# Designing a nanobody against a YqcC-like protein

The target is a YqcC-like domain-containing protein from Paraglaciecola, and the sequence used here may be just one domain of it. The binding site combines helices and loops, with hydrophobic side chains lying beside polar ones. The binder is a 120-residue nanobody with three binding loops, CDR1 to CDR3.

Target sequence: MIMTRSHKEVEILILKLEQSLREAMLWSSFAPSVEALQSKLPFALDTMLFEQWLQFVFIPKMTEIVNTQGILPQNMHLLPMAEQCFGAADNQSAHMQVIKQIDLIFAIS

Starting nanobody: QVQLQESGGGLVQPGGSLRLSCAASGSVSSIAMTGWYRQDPGKGRELVALISIVGRTSYAGSVKGRFTISRDNAKNTVYLEMSSLKPEDTAVYYCNAITPPNELDGEGFWGQGTQVTVSS

Here is the predicted structure of the unmutated complex.
């Protein structure tokens, strides 16, 4: 199977990411504050956890791109953040595998 | 665009110390993390250490307790202090800048590498 970066493939991976975060108990019932969501630092590193950034910033933005057929990001390099935040023991977890798949389809260009 | 320049590699005896530097220029405000990676001939790159813009660090198990990553915000430079060096640490060391999606064009941001050789 040839992996391609398309809106459909991104949609599938975003759904898998949500599923895997829920299964790992990393999906929050509480949204960050409006101030936290307006962070000026990359990945909102000063105001939220990486899994919160995934849930409340990344997934919504990518979902909107998919729904509007918008321009997809030119590159994607989530795995280093995931490795630091979730730790090496999680390397075989479902959410780490999905993050690797996301980075991979964006590396094919 | 971000440009990275590694320096500080060299030849050292077992048990010795080296300090690697990774100087960043260009769009440095978009960098969330800087990582040091190393590569043996014929193998993929192995993560050695990470430091985030907010100071959080993490290390590969093989270097924990021997290596220290740090950053100097005024110089936009990240350091890897390597001590108690072993022959197994021999590799080309690369730094890499990690940014969020849509922040910068094209490829990941890697330096050209600096050789570290630990040999008697």
């Amino acid at each position: 199977m040839i992996m391609t970066r398309s809106h459909k493939e991104v949609e599938i991976l975003i759904l898998k990411l949500e599923q895997s975060l829920r299964e790992a108990m990393l999906w929050s019932s509480f949204a960050p504050s409006v101030e936290a969501l307006q962070s000026k630092l990359p990945f909102a590193l000063d105001t939220m956890l990486f899994e919160q950034w995934l849930q409340f910033v990344f997934i919504p933005k990518m979902t909107e791109i998919v729904n509007t057929q918008g321009i997809l990001p030119q590159n994607m390099h989530l795995l280093p953040m995931a490795e630091q935040c979730f730790g090496a023991a999680d390397n075989q977890s479902a959410h780490m595998q999905v993050i690797k798949q996301i980075d991979l389809i964006f590396a094919i260009s | 665009q971000v440009q990275l320049q590694e320096s500080g590699g060299g030849l050292v005896q077992p048990g010795g110390s080296l300090r690697l530097s990774c100087a960043a220029s260009g769009s440095v405000s978009s960098i969330a993390m800087t990582g040091w990676y190393r590569q043996d001939p014929g193998k993929g790159r192995e993560l050695v250490a990470l430091i985030s813009i907010v100071g959080r660090t993490s290390y590969a198990g093989s270097v924990k307790g021997r290596f220290t990553i740090s950053r100097d915000n005024a110089k936009n430079t990240v350091y890897l202090e390597m001590s108690s060096l072993k022959p197994e640490d021999t590799a080309v060391y690369y730094c890499n800048a990690i940014t969020p999606p849509n922040e910068l064009d094209g490829e990941g941001f890697w330096g050209q590498g600096t050789q570290v050789t630990v040999s008697s």

All structures and outcomes here come from computation, and no affinity has been measured. Residues are numbered sequentially along each chain, without an antibody numbering scheme. Each trial makes several swaps in the nanobody and is compared with the parent sequence, the best design up to that point.

## The starting contacts around target Phe43 and Pro80

Trial 1 combines Ala32→Gly in CDR1 with Leu50→Pro and Ile53→Tyr in CDR2. Ala32 rests against target Pro42 and Phe43, Leu50 meets target Pro80, and Ile53 grazes target Leu45. The variant is predicted to underperform the parent sequence by a wide margin. It cannot be placed reliably, so there are no new contacts to read. Proline lacks a backbone NH and may disrupt the strand at position 50.

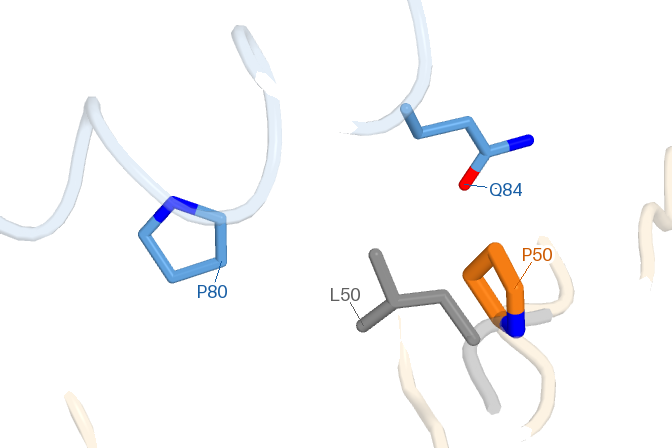
Leu50→Pro near target Pro80 and Gln84, with the old side chain gray, the new one orange and target residues blue. Each close-up shows one of several predicted models, with close polar atoms joined by dashes; some don't hold up in repeat predictions, and the text doesn't count them.

Trial 2 makes Val54→Leu, Pro100→Arg and Gly106→Ser. Val54 brushes target Leu41. In CDR3, Pro100 lies on target Pro42 and Phe43, and the Gly106 backbone hydrogen-bonds to target Gln74. The predicted interaction suffers, and the binding geometry becomes uncertain. Arginine's charge may be unwelcome on that hydrophobic pair.

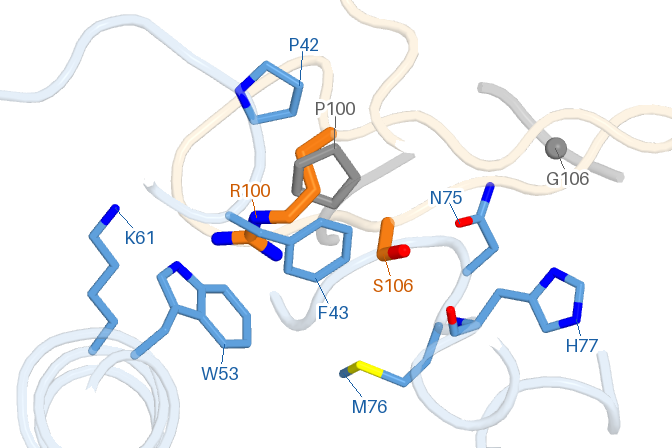
Gly106→Ser and Pro100→Arg laid onto the parent's pose, near target Pro42, Phe43 and Asn75 to His77.

Trial 3 makes Ile98→Leu, at a contact with target Pro80, and Asp105→Glu, at a faint one with target Gln74. Predicted affinity falls sharply. No dependable model of the complex emerges to explain it, but even chemically conservative swaps can change side-chain shape enough to matter.

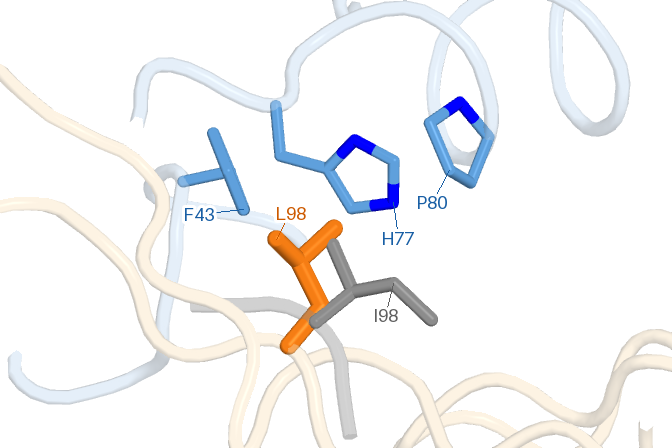
Ile98→Leu beside target Phe43, His77 and Pro80.

Trial 4 pairs Arg56→Asp with Pro101→Phe. Arg56 leans on target Gln84 and hydrogen-bonds to it through the backbone. Pro101 nestles among target Trp53, Phe58, Pro73, Met76 and Leu78. The computed verdict is greatly reduced binding, with no trustworthy placement. Phenylalanine may be too large for that enclosed spot, though the charge reversal could also contribute.

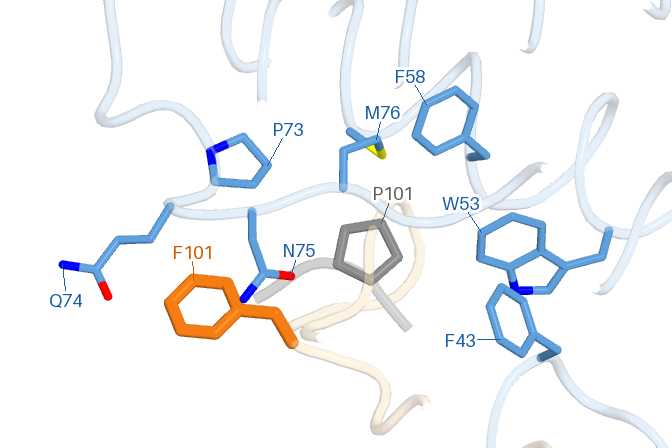
Pro101→Phe laid onto the parent's pose, among target Trp53, Phe58, Pro73 and Met76.

## CDR3 and the flanking contacts at target Met81 and Gln84

Trial 5 makes Met33→Leu, Pro100→Gln, Glu103→Ile and Gly106→Ser. Met33 touches target Pro80, Met81 and Gln84, and Pro100 touches target Pro42 and Phe43. Glu103 has no lasting partner, while Gly106 bonds to target Gln74. The set is predicted to be highly beneficial and becomes the parent sequence.

The nanobody shifts on the target. Leu33 and Gln100 keep their predecessors' partners, and Gln100 adds a hydrogen bond to the backbone of target Phe43. Ile103 reaches target Val57 and Lys61, and binder Leu104 gains target Phe58 and Lys61, while Pro101 leaves Trp53 and Phe58. Ser106 pairs backbone to backbone with target Asn75, Met76 and His77. Hydrophobic burial and backbone pairing probably work together here. Ser106 also appeared in trial 2, so it is no guarantee of a gain.

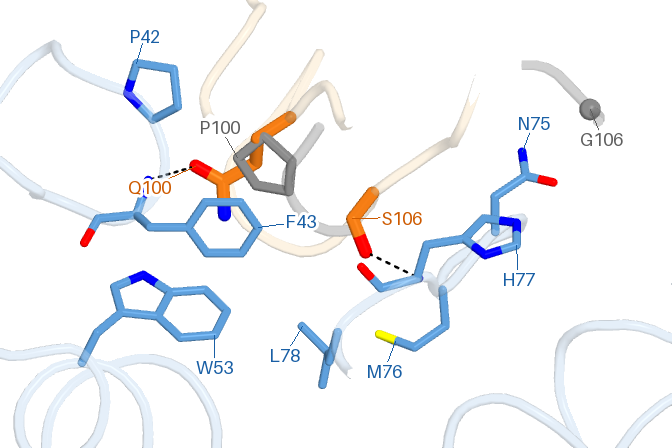
Pro100→Gln and Gly106→Ser with target Pro42, Phe43 and Asn75 to His77.

Trial 6 makes Leu33→His and Leu104→Glu. Leu33 covers target Pro80, Met81 and Gln84, and Leu104 sits among target Phe58, Lys61, Met62 and Pro73. In the model the complex is strongly destabilized and has no clear arrangement. Both swaps put polar groups on largely hydrophobic surfaces, and the nearby lysine seems not to compensate for burying a glutamate.

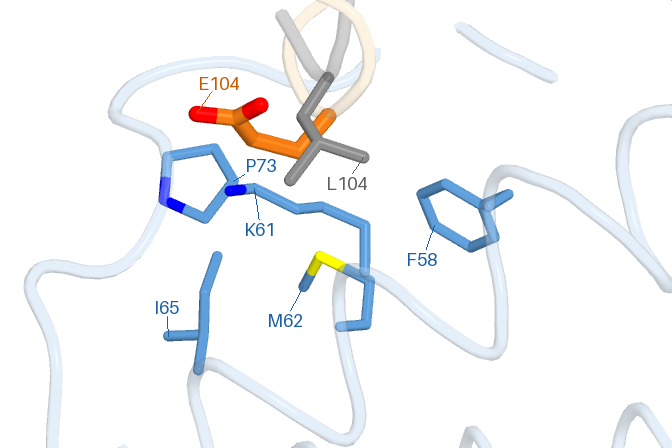
Leu104→Glu among target Phe58, Lys61, Met62, Ile65 and Pro73.

Trial 7 makes Leu33→Ile, Leu50→Val and Asp105→His. Leu33 has the same partners as before, and Leu50 now touches target Gln84. Asp105 lies against target Pro73 and hydrogen-bonds to the backbone of Gln74 and Asn75. The variant is expected to underperform the parent sequence. Val50 keeps its contact, but Ile33 holds only Met81, and His105 loses the hydrogen bonds. Poorer coverage and lost polar contacts are both plausible causes.

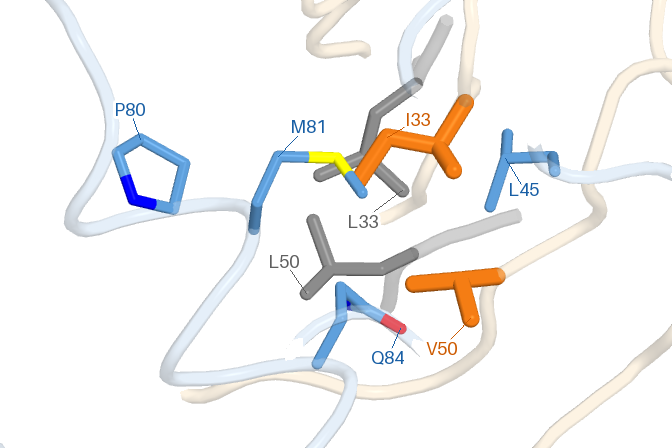
Leu33→Ile and Leu50→Val near target Pro80, Met81 and Gln84.

## The target loop from Pro73 to His77

Trial 8 makes Asp105→Glu, facing target Pro73 to Asn75, and Gly108→Glu, where glycine only skims target His77. The modelled interaction benefits, and both swaps are carried forward. Glu105 retains Pro73 and the bond to the Gln74 backbone. Glu108 gives His77 a side chain to rest against, which may offset the lost bond from Glu105 to Asn75 and the lost backbone pairing of Ser106 with His77. Glu105 was part of a loss in trial 3, with a different pose and companion swap.

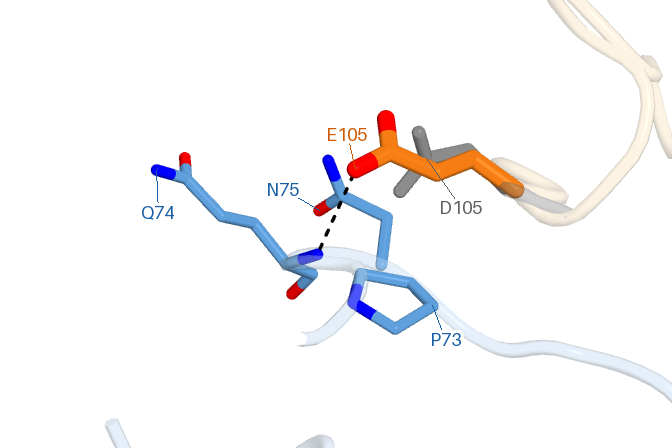
Asp105→Glu alongside target Pro73, Gln74 and Asn75.

Trial 9 makes Leu50→Phe, Ser58→Thr and Glu107→Ile. Leu50 contacts target Gln84, Ser58 only grazes it, and Glu107 touches target Asn75. Computed affinity falls. Thr58 settles against Gln84 as Phe50 nearly lets go, and Ile107 still meets Asn75. Isoleucine may suit this polar neighbor poorly, but the contacts give no clear explanation.

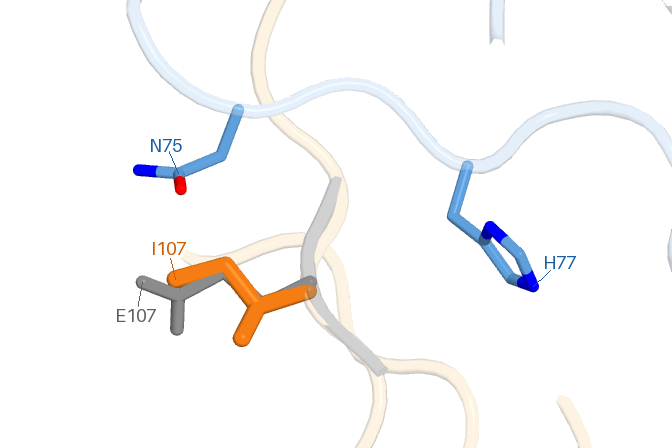
Glu107→Ile near target Asn75 and His77.

## The Leu45 loop and the Phe58 patch of the target

Trial 10 makes Val54→Tyr and Gln100→Phe. Val54 touches target Leu45, while Gln100 covers target Pro42 and Phe43 and bonds to the Phe43 backbone. The predicted verdict is much weaker binding. Tyr54 spreads over target Leu41, Leu45 and Asp46 and forms new hydrogen bonds. Phe100, however, loses the bond to Phe43, and binder Ala32 and Ile103 lose target Phe43 and Val57, respectively. The added bulk may disturb the wider fit.

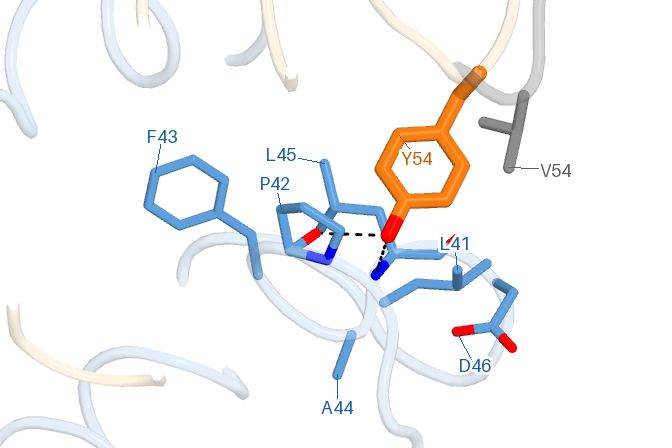
Val54→Tyr against the target loop from Leu41 to Asp46.

Trial 11 makes Leu33→Pro, now facing target Pro80 and Met81, and Leu104→Met, in the patch of target Phe58, Lys61, Met62 and Pro73. The pair is predicted to be severely detrimental. Pro33 loses Pro80, Met104 loses Pro73, and Ser106 no longer pairs with target Met76. Both new residues are nonpolar, which suggests that shape matters as well as hydrophobicity.

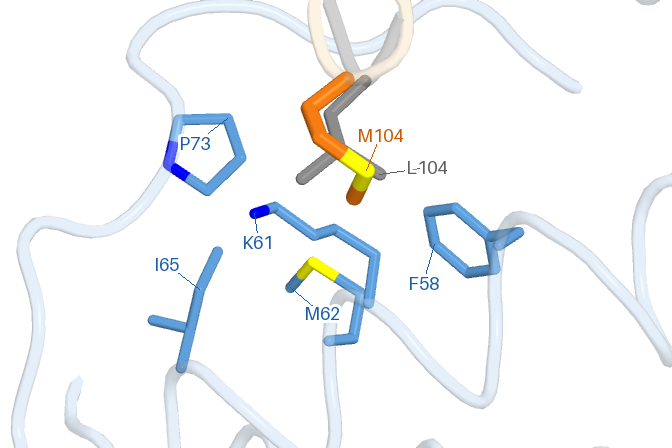
Leu104→Met among target Phe58, Lys61, Met62 and Pro73.

Trial 12 makes Ile51→Gln, at a marginal contact with target Gln84, and Val54→Trp, opposite target Leu45. The modelled complex is greatly destabilized. Yet Trp54 adds target Leu41, Asp46 and a bond to the Leu45 backbone, while Gln51 stays marginal. These contacts do not explain the loss. Position 51 usually points into the nanobody, where glutamine may be costly, and every enlargement at 54 has accompanied a decline.

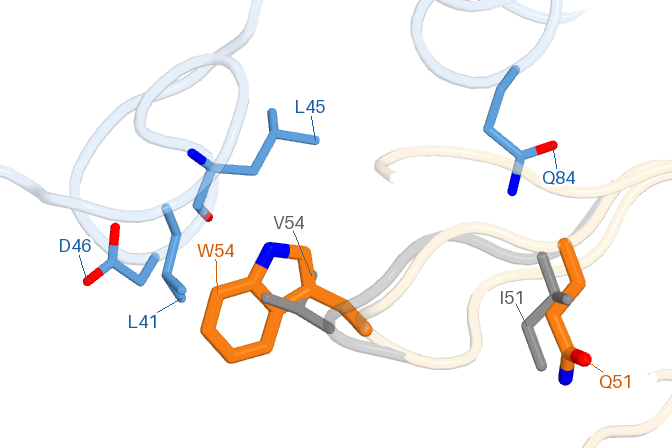
Val54→Trp and Ile51→Gln with target Leu41, Leu45, Asp46 and Gln84.

## Contacts shared between CDR2 and CDR3

Trial 13 makes Ser29→Tyr, Ile53→Val, Ser58→Gly and Ser106→Pro. The first three old residues lightly touch target Pro42, Leu45 and Gln84, respectively, and Ser106 hydrogen-bonds along the backbone of target Asn75 to His77. The variant is predicted to fall far short of the parent sequence. Tyr29 stays peripheral, Val53 closes on Leu45, and Gly58 loses contact. Pro106 touches Met76 and His77 without the hydrogen bonds. Having neither a backbone NH nor a hydroxyl, it is the likeliest cause.

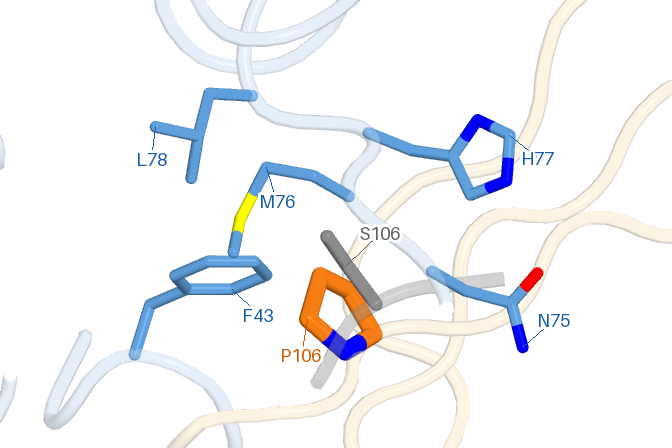
Ser106→Pro beside target Asn75, Met76 and His77.

Trial 14 makes Ile53→Val, at the edge of target Leu45, and Leu104→Phe, among target Phe58, Lys61, Met62 and Pro73. The computed interaction suffers. Val53 again contacts Leu45. Phe104 keeps Lys61 and Pro73 but trades Phe58 and Met62 for target Ile65, suggesting that the ring cannot sit where leucine does.

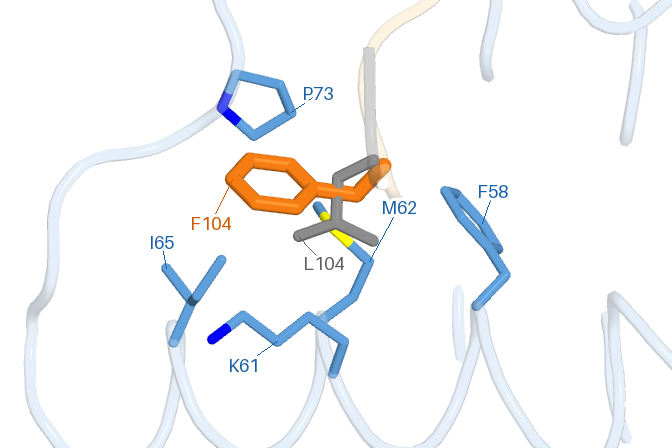
Leu104→Phe near target Phe58, Lys61, Met62, Ile65 and Pro73.

Trial 15 makes Arg56→Leu and Ser106→Arg. Arg56 contacts target Gln84 and bonds to it through the backbone, and Ser106 lies along target Asn75 to His77. Expected affinity drops steeply, and the model finds no convincing way to seat the nanobody. A long, charged side chain at 106 may obstruct the close approach of the backbones.

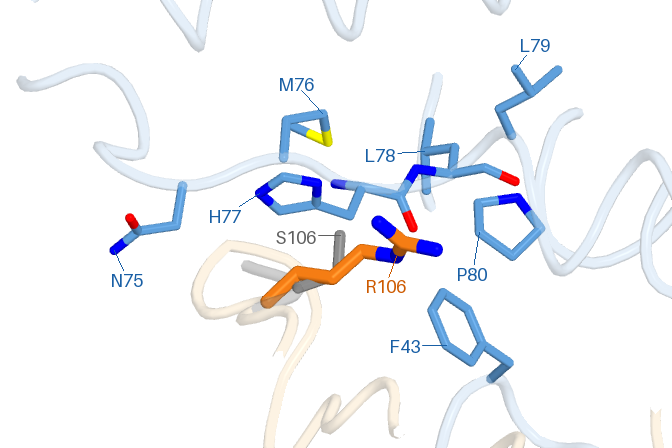
Ser106→Arg laid onto the parent's pose, beside target Phe43 and Asn75 to Pro80.

Trial 16 makes Arg56→Gly, Pro101→Ile and Glu108→Arg. Arg56 still engages target Gln84, Pro101 no longer has a steady partner, and Glu108 touches target His77. The verdict is improved predicted binding, and all three swaps are kept.

Gly56 preserves the backbone bond to Gln84, Ile101 grazes target Asn75, and Arg108 stays on His77. Binder Leu47 gains target Ala88, and Leu50 and Ser58 gain target Glu83, although Ile103 loses target Lys61 and Ser106 gives up some contacts. Glycine may allow a closer approach than aspartate or leucine did, and arginine may suit this acidic target, but neither effect is isolated.

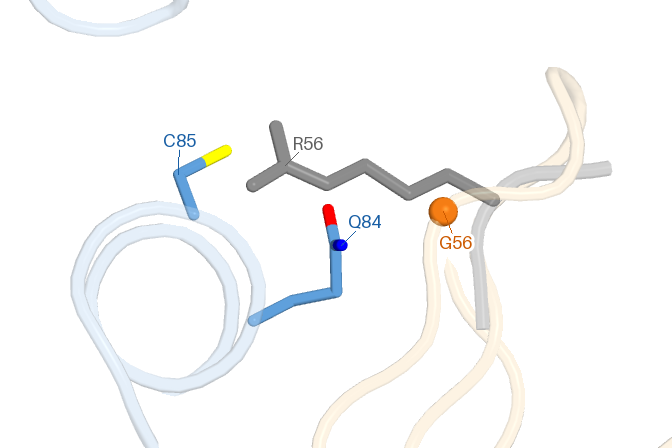
Arg56→Gly beside target Gln84 and Cys85.

## The complete interface

The trial 16 variant is the best design overall, with a confidently modelled interface and far better predicted binding than the start. It carries Leu33, Gly56, Gln100, Ile101, Ile103, Glu105, Ser106 and Arg108.

Final nanobody: QVQLQESGGGLVQPGGSLRLSCAASGSVSSIALTGWYRQDPGKGRELVALISIVGGTSYAGSVKGRFTISRDNAKNTVYLEMSSLKPEDTAVYYCNAITQINILESERFWGQGTQVTVSS

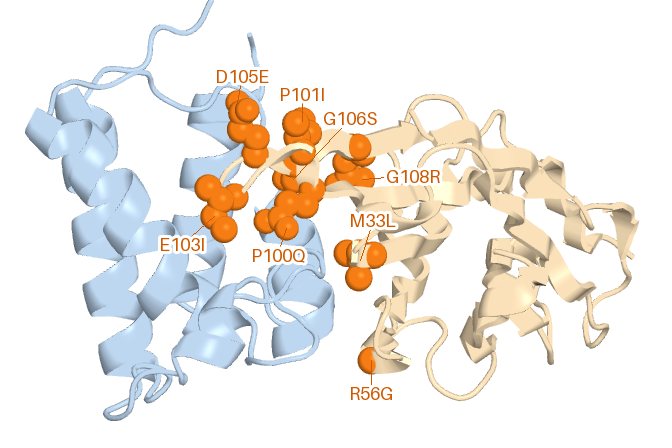
The final complex, with the target pale blue, the binder pale orange and side chains that differ from the start as orange spheres.

## What the target wants from a binder

Since swaps always came in groups, these preferences are inferences. The predictions favor medium-sized aliphatic side chains on the hydrophobic patches: binder Leu104 at target Phe58, Met62 and Pro73, Ile103 at Val57, Leu33 at Pro80 and Met81, and Ile98 at His77 and Pro80.

They also favor hydrogen bonds to the target's backbone, from binder Gln100 to Phe43, Glu105 to Gln74 and Asn75, and a small Ser106 to Asn75 and His77. Binder position 108 appears to want a side chain long enough to reach target His77, with either charge tolerated. Around target Glu83 and Gln84, the preferred binder residues are Leu50, Gly56 and Ser58.

The predictions disfavor replacing the leucines at binder positions 33, 50 and 104, enlarging Val54, putting arginine or phenylalanine at 100, and putting proline or arginine at 106. Extra contacts from a bulky side chain are no assurance of a better design.